# An antibody Fv against replication restart protein PriB

Target, PriB: MNTLELSARVLECGAMRHTPAGLPALELLLVHESEVVEAGHPRRVELTISAVALGDLALLLADTPLGTEMQVQGFLAPARKDSVKVKLHLQQARRIAGSMGRDPLVG

Starting Fv: VH: QVQLVESGPGRVKPSQTLSLTCTVSGDSSSSGIIGWNWIRQPAGKELEWIGRIVDDGFKSYNPSLKSRVTISVDRSKNEFSLTLNSVTAADTAVYFCGRSSEYIPLAYWGQGTLVTVSS VL: AIQMTQSPSTLSASVGDRVTITCRASQDIDSSLAWYQQKPGKAPKLLIYDATKLQSGVPTRFSGSGSGTEFTLTISSLQPDDFASYYCQQYYRGYTFGRGTKVEIK

In silico complex, binder last:
Amino acid sequence: MNTLELSARVLECGAMRHTPAGLPALELLLVHESEVVEAGHPRRVELTISAVALGDLALLLADTPLGTEMQVQGFLAPARKDSVKVKLHLQQARRIAGSMGRDPLVG
Amino acid sequence: QVQLVESGPGRVKPSQTLSLTCTVSGDSSSSGIIGWNWIRQPAGKELEWIGRIVDDGFKSYNPSLKSRVTISVDRSKNEFSLTLNSVTAADTAVYFCGRSSEYIPLAYWGQGTLVTVSS
Amino acid sequence: AIQMTQSPSTLSASVGDRVTITCRASQDIDSSLAWYQQKPGKAPKLLIYDATKLQSGVPTRFSGSGSGTEFTLTISSLQPDDFASYYCQQYYRGYTFGRGTKVEIK
């Protein structure tokens, strides 16, 4: 099983490109923030992850405003053949109601 | 392994339509998304990508040729084709078909076929 | 469209020489670059993809380096079979080939 679900905010939305085969590809940089319990202790999680959408999903997500909040589902795969670096390959993305572009968090 | 062979007329008259077919044979791996490309090379000149159709149906064309080009696939015959309208002498070239895949661009090429545009 | 500037256009070398060919992209293409070898009357043969990865069956004397806008193909010790034309190609958005480098016997 290789499935990842994440609530995230769009930090960057790249220009449309193509895979080597020629599918539309859209690069996104997503940021996730949550609080989780680990070993009985609450901890804050702040995560930035590279994501890619291919084909029809890439076309659907093109020009997504920065700061848009989304619920995403997908899987992890190598960024390139035989790479240890990974990307989140999006299979579904749903905009959370009422979300609009916002400034990134300033820490 | 995968083999590609171009076929079509060797000569086309100016203002007519050039039509080529690429026949795909051998072990056509079913893993991953495949792109079916056309490339040409005028004698002694640079390679020029014409366009591609992906298994998902997405088409991409070289902007300089887009208004004149159509690429299509016939999966029942393991073939894909090129149509180039309104040809001139500038379209005289060796035409190659090529296969791209999920991680690797043009790993497989046909042998090429010369098309001469002359009256 | 993404332009590829390849240099030199012609290179004279002897067997055993280290040969270096460069290619520059008009914009950042990350590592979406391939190198091909072509001999007269033949189709191009893929040597390198993803800027640095050797295609199956290609001798290890061929190597690629670079990312972003600047890329290099190196032949560490030129062999008689390596006298040919070489092309770079971006596949970041559509395909664009460099103009080629002809490697000739000195």

The site centres on PriB residues Met16 to Pro24, where two strands flank a turn at Pro20 and Ala21. The light chain meets the Arg17 and His18 side, heavy CDR-H2 covers the Leu23 side, and CDR-H3 reaches the turn. A separate PriB loop presents the basic residues Arg80 and Lys81.

Antibody residues are labelled heavy or light and numbered sequentially along each chain; all other residues belong to PriB. Every structure and binding effect here is a model's prediction, presumably a reasonable guess, and none is measured. Each round applies its swaps to the template, the best design so far.

## Around the Pro20 turn

Round 1 makes heavy Ser100Gln + light Asp50Glu, and computed binding goes down sharply. In the template, heavy Ser100 hydrogen-bonds to the backbone of Pro20 and Ala21, while light Asp50 forms a salt bridge with Arg80. The variant cannot be placed reliably on PriB. Both swaps lengthen a side chain that already reaches its partner, so crowding is plausible, though either could be responsible.

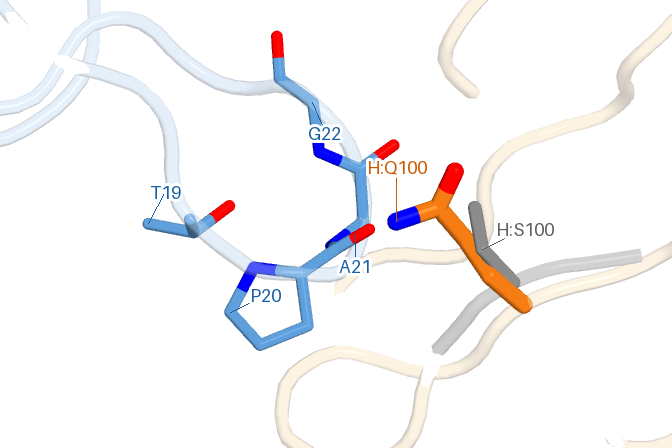
Heavy Ser100Gln is laid onto the template's pose, with the old side chain gray, the new one orange and PriB Thr19 to Gly22 blue. In every panel, a dashed line is a polar contact in that particular model; the description keeps to bonds found in a majority of the models.

Round 2, heavy Val54Tyr + light Tyr92Glu, ranks far worse. Heavy Val54 ordinarily rests against Gly22 and Leu23, and light Tyr92 lies along Arg17 while its backbone bonds to that of His18. No dependable pose emerges after the swaps. Tyrosine may be too large for the valine's space, or glutamate may replace the ring's nonpolar surface poorly, despite a charge that complements arginine.

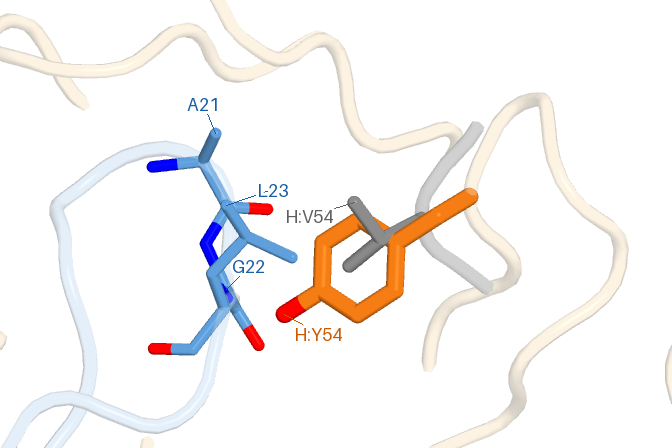
Heavy Val54Tyr is overlaid on the template's pose beside PriB Ala21, Gly22 and Leu23.

With heavy Glu102Ser + light Tyr95Arg in round 3, computed binding goes far down. The template's heavy Glu102 only grazes Pro20 and Ala21, whereas light Tyr95 hydrogen-bonds to the Pro20 backbone. The new contacts are too uncertain to read. Losing the tyrosine's bond seems the likelier cause, but the pairing leaves that unproven.

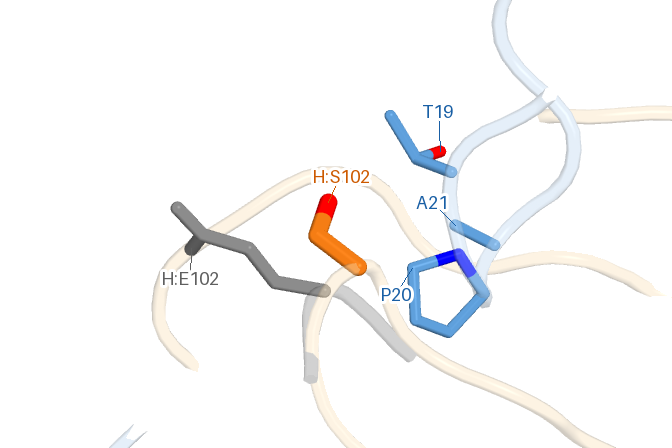
Heavy Glu102Ser appears on the template's pose with PriB Thr19, Pro20 and Ala21.

Round 4 tries heavy Ser100Asp + heavy Ser101Gln and ranks much worse. Both serines bond to the backbone of the turn, heavy Ser101 through its own main chain, and the variant finds no convincing position. Aspartate normally cannot donate a side-chain hydrogen bond as serine does, so it may sit badly against backbone carbonyls. The larger glutamine could also contribute.

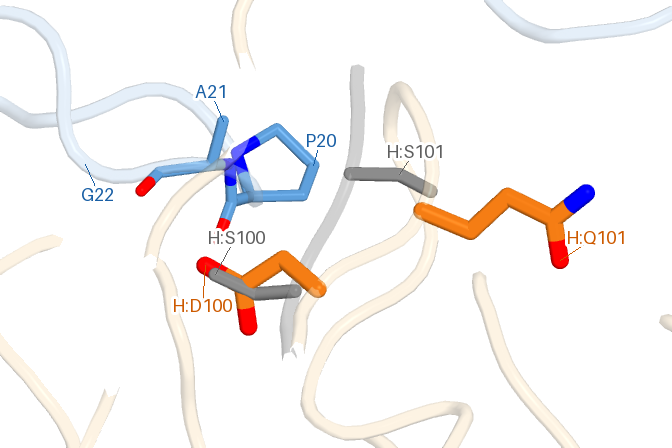
Heavy Ser100Asp + heavy Ser101Gln are superimposed on the template's pose near PriB Pro20, Ala21 and Gly22.

In round 5, heavy Glu102Met leaves computed binding about level, and the template stays. Methionine skims Pro20 and Ala21 just as glutamate does, while heavy Ile33 loses its contact with Ala21. Since a charged and a nonpolar side chain fare alike, this position probably contributes little directly.

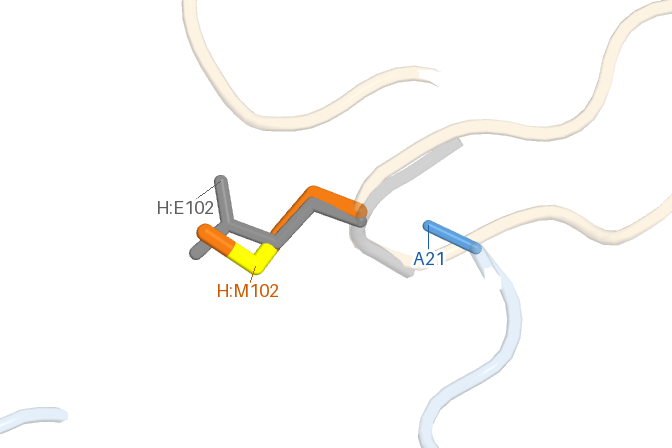
Heavy Glu102Met is shown next to PriB Ala21.

## The Leu23 flank and its edges

Round 6 makes heavy Ile33Leu, which ranks about the same and is not kept. Isoleucine touches Ala21 and Leu23; leucine holds only Leu23. Elsewhere, heavy Tyr103 gains a hydrogen bond to the Pro78 backbone and settles against Arg80. The gains and the loss may offset each other, or may all be minor.

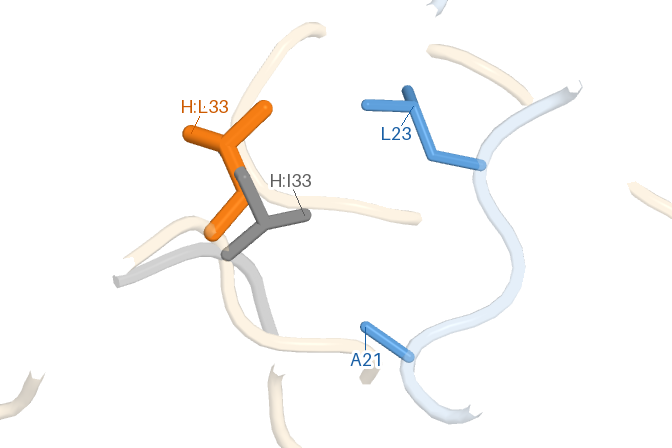
Heavy Ile33Leu is drawn with PriB Ala21 and Leu23.

Heavy Ser60Leu + heavy Pro105Leu, in round 7, sends computed binding steeply down. Both original residues are at the fringe, heavy Ser60 near His18 and Gly22 and heavy Pro105 near Pro20, and the variant has no trustworthy pose. Such faint contacts do not explain the drop. Proline restricts the backbone, so its removal might disturb the shape of CDR-H3.

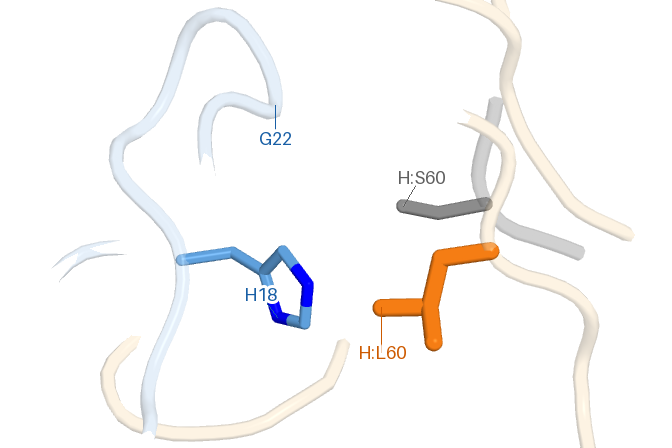
Heavy Ser60Leu is seen beside PriB His18 and Gly22.

Round 8 combines heavy Asp56Asn + heavy Pro105Leu and also ranks far worse. Heavy Asp56 merely brushes Leu23 in the template, and the new complex is again uncertain. The proline swap is shared with round 7, which strengthens the suspicion that it upsets the loop, although neither round tests it alone.

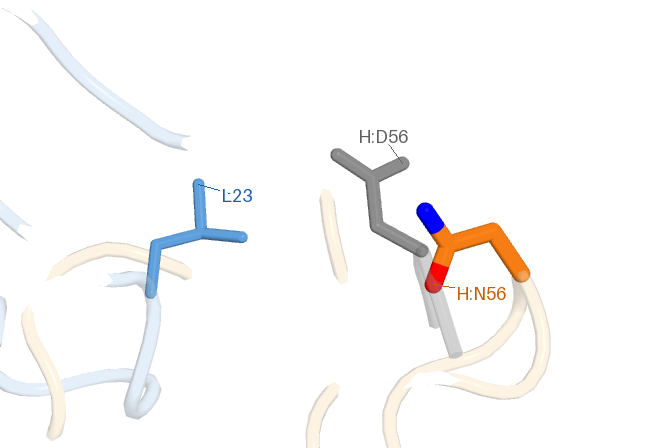
Heavy Asp56Asn is placed on the template's pose next to PriB Leu23.

Round 9, heavy Phe58Leu, brings no real change in rank and is set aside. Phenylalanine spreads across PriB Leu23, Pro24, Gly55, Asp56 and Leu59, while the smaller leucine reaches only Pro24. Heavy Ile33 and heavy Ser100 also let go of Ala21. The broad aromatic contact apparently adds less to predicted binding than its size suggests.

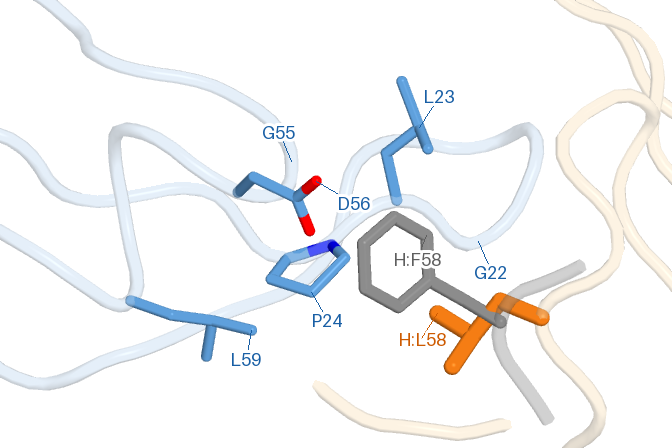
Heavy Phe58Leu is shown among PriB Gly22, Leu23, Pro24, Gly55, Asp56 and Leu59.

## CDR-H3 at Ala21

Round 10 makes heavy Ser101Asp; computed binding goes up, and the variant becomes the template. Aspartate keeps the serine's main-chain hydrogen bond with Ala21, and heavy Ser100 loses its own bond to that residue. The contacts therefore do not explain the gain. Added negative charge may suit a site bordered by arginine and lysine, or aspartate may steady the loop.

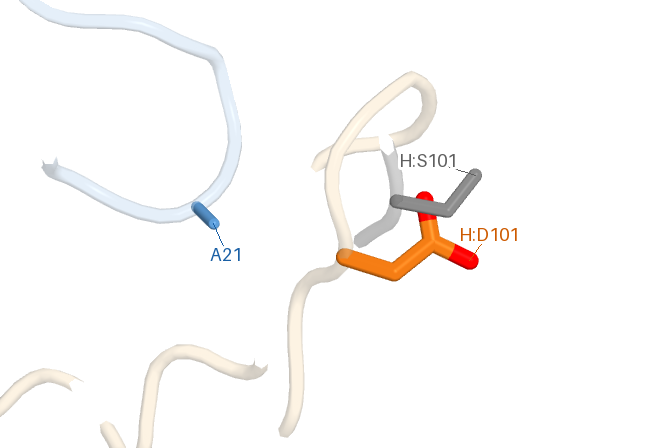
Heavy Ser101Asp is pictured with PriB Ala21.

In round 11, heavy Ser100Asn + light Asp50Lys ranks far worse than this new template. Beforehand, heavy Ser100 bonds to the Pro20 backbone and light Asp50 pairs with Arg80; afterwards, no arrangement is credible. Lysine would be expected to repel Arg80. Asparagine, like glutamine and aspartate earlier, is also bigger than serine and may crowd the turn, but each of those swaps comes with a companion.

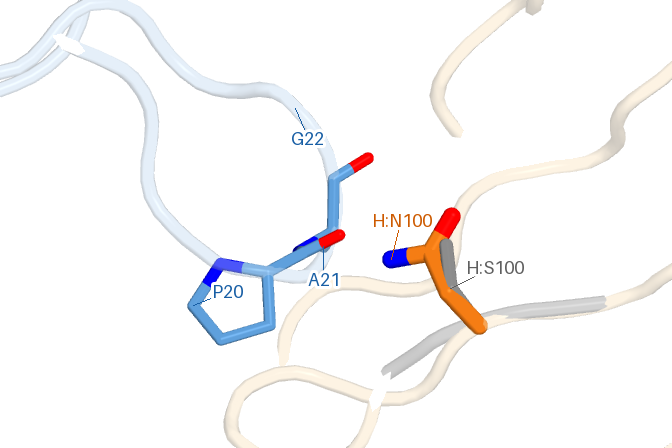
Heavy Ser100Asn is laid over the template's pose by PriB Pro20, Ala21 and Gly22.

## The strands on either side of the turn

Round 12 tests heavy Phe58Ser + light Tyr92Ile, and computed binding holds roughly steady, leaving the template unchanged. Serine gives up the phenylalanine's whole patch. Isoleucine preserves both the packing against Arg17 and the backbone bond with His18, so a ring seems unnecessary there. Light Asp30 loses its salt bridge to Arg80. Possibly in compensation, heavy Arg52 meets Ala21, heavy Asp56 meets Leu23, and heavy Tyr103 bonds to the Pro78 backbone.

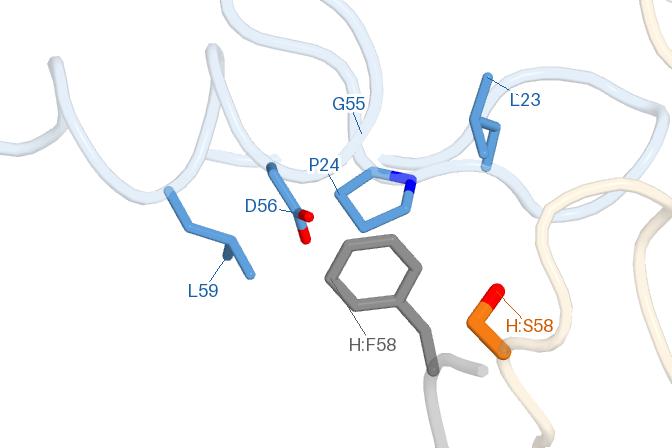
Heavy Phe58Ser is drawn with PriB Leu23, Pro24, Gly55, Asp56 and Leu59.

With heavy Ile33Phe + light Tyr91Trp, round 13 ranks worse. The larger side chains keep their respective partners, Leu23 and Pro20. Around them, heavy Val54 leaves Gly22, and heavy Phe58 leaves PriB Asp56 and Leu59. New contacts from heavy Arg52 to Ala21 and from heavy Tyr103 to Pro78 appear not to make up for this. Extra bulk at either position may shift how the heavy chain sits.

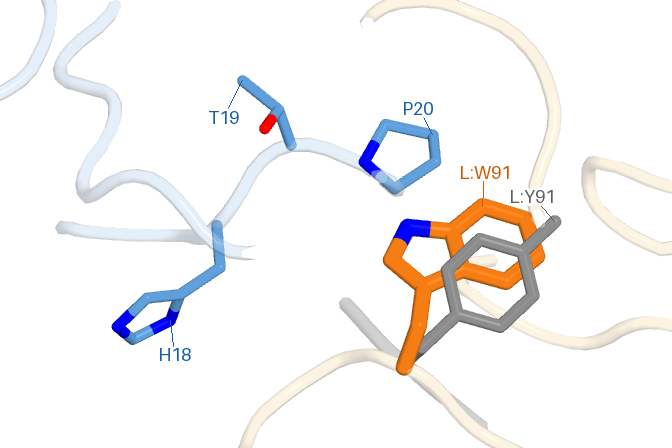
Light Tyr91Trp appears alongside PriB His18, Thr19 and Pro20.

Round 14 makes heavy Asp56Gln + heavy Ser60Asp, which ranks better, and both swaps enter the template. Heavy Gln56 lightly touches Leu23, where the aspartate has no stable contact. Heavy Asp60 stays at the edge of His18 but loses the serine's faint touch on Gly22, and heavy Arg52 now rests against Ala21. Moving a negative charge along CDR-H2 may help position that arginine, though neither swap can be credited alone.

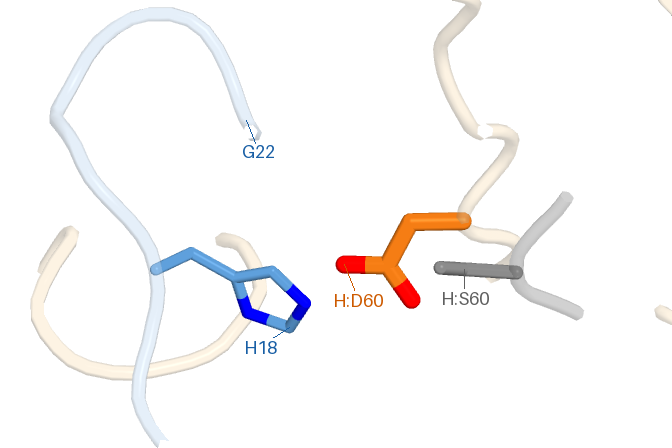
Heavy Ser60Asp is shown near PriB His18 and Gly22.

## The Arg80 loop and the turn

In round 15, light Ser31Asp + light Lys53Thr takes computed binding up, and the pair is carried forward. Light Ser31 scarcely reaches Arg80, but aspartate forms a salt bridge with it. Threonine gives up the lysine's hydrogen bond to the Lys81 backbone. Meanwhile heavy Arg52 bonds to His18, heavy Tyr103 bonds to the Pro78 backbone, and heavy Ile104 lies against Lys81. Both swaps make the light chain more negative beside a basic loop, so both may help.

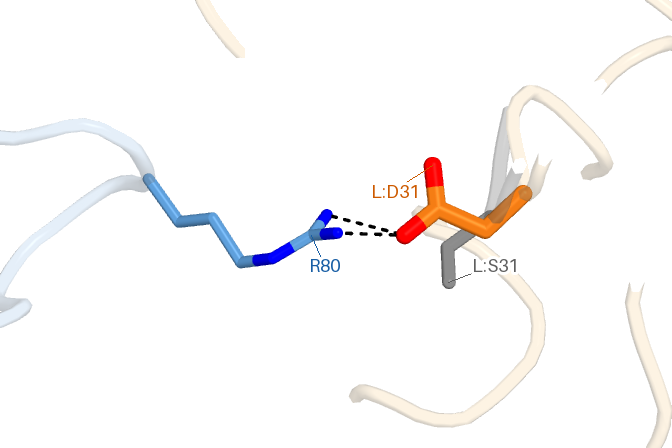
Light Ser31Asp is pictured beside PriB Arg80.

Round 16, heavy Arg52Lys + light Asp31His, ranks far worse. Lysine keeps the contact with Gly22 and bonds to the Pro20 backbone, but lacks the arginine's hold on His18 and Ala21. Histidine only grazes Arg80, so that salt bridge disappears, as do the links from heavy Tyr103 to Pro78 and heavy Ile104 to Lys81. The cost could come from losing the acid, arginine's broad hydrogen-bonding tip, or both.

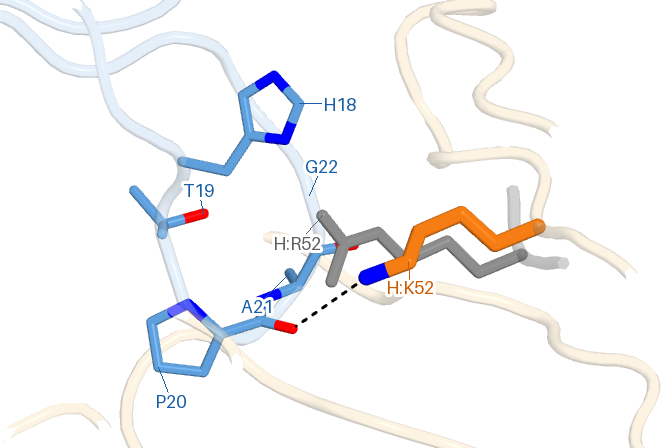
Heavy Arg52Lys is drawn with PriB His18 through Gly22.

Round 17 makes light Asp31Ser + light Tyr95Phe, and computed binding goes down. Serine cannot sustain the salt bridge to Arg80, and phenylalanine lacks the hydroxyl to bond with the Pro20 backbone. Heavy Arg52 also releases His18 and Ala21, and heavy Gln56 slips off Leu23. The lost polar contacts plausibly explain the decline, in unknown shares.

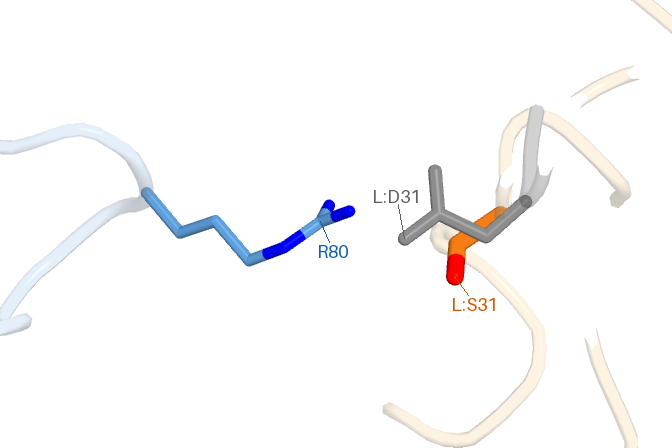
Light Asp31Ser is shown with PriB Arg80.

## The whole interface

The best design is the round 15 template, which ranks far better than the start and has a confidently predicted interface. It carries heavy Asp56Gln + heavy Ser60Asp + heavy Ser101Asp + light Ser31Asp + light Lys53Thr.

Final Fv: VH: QVQLVESGPGRVKPSQTLSLTCTVSGDSSSSGIIGWNWIRQPAGKELEWIGRIVDQGFKDYNPSLKSRVTISVDRSKNEFSLTLNSVTAADTAVYFCGRSDEYIPLAYWGQGTLVTVSS VL: AIQMTQSPSTLSASVGDRVTITCRASQDIDDSLAWYQQKPGKAPKLLIYDATTLQSGVPTRFSGSGSGTEFTLTISSLQPDDFASYYCQQYYRGYTFGRGTKVEIK

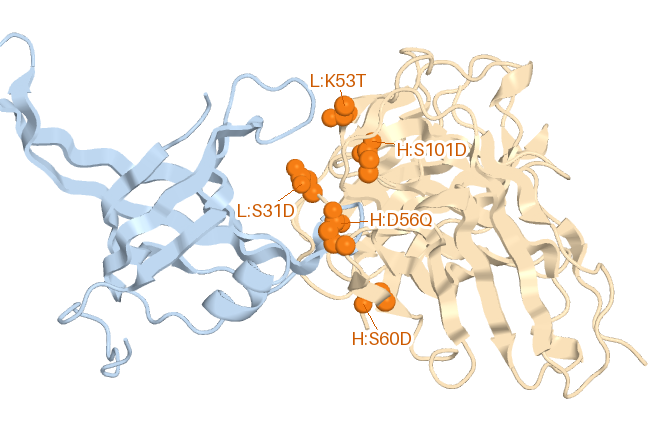
The final complex shows PriB in pale blue and the Fv in pale orange, with side chains that differ from the start as orange spheres.

The predictions favor a binder that hydrogen-bonds to the backbone around the Pro20 turn and offers acids to Arg80. Light Tyr92 and light Gly94 hold His18 through their main chains, light Tyr91 and the hydroxyl of light Tyr95 meet Pro20, and heavy Asp101 pairs its backbone with Ala21. Arginine at heavy 52 spans His18, Ala21 and Gly22. At the basic loop, aspartates at light 31 and 50 form salt bridges, supported by packing from heavy Tyr103 and heavy Ile104, with neutral threonine at light 53. Beside Leu23, modest aliphatic side chains suit heavy 33 and 54, and glutamine at heavy 56 is favored together with aspartate at heavy 60. Heavy 58 and 102 tolerate quite different side chains, and light 92 accepts isoleucine.

The predictions argue against enlarging heavy Ser100, replacing heavy Pro105, putting larger aromatics at heavy 33, heavy 54 or light 91, removing the light Tyr95 hydroxyl, and placing positive charge opposite Arg80. These cautions all rest on paired swaps, so each is less certain for the single position than for the pair.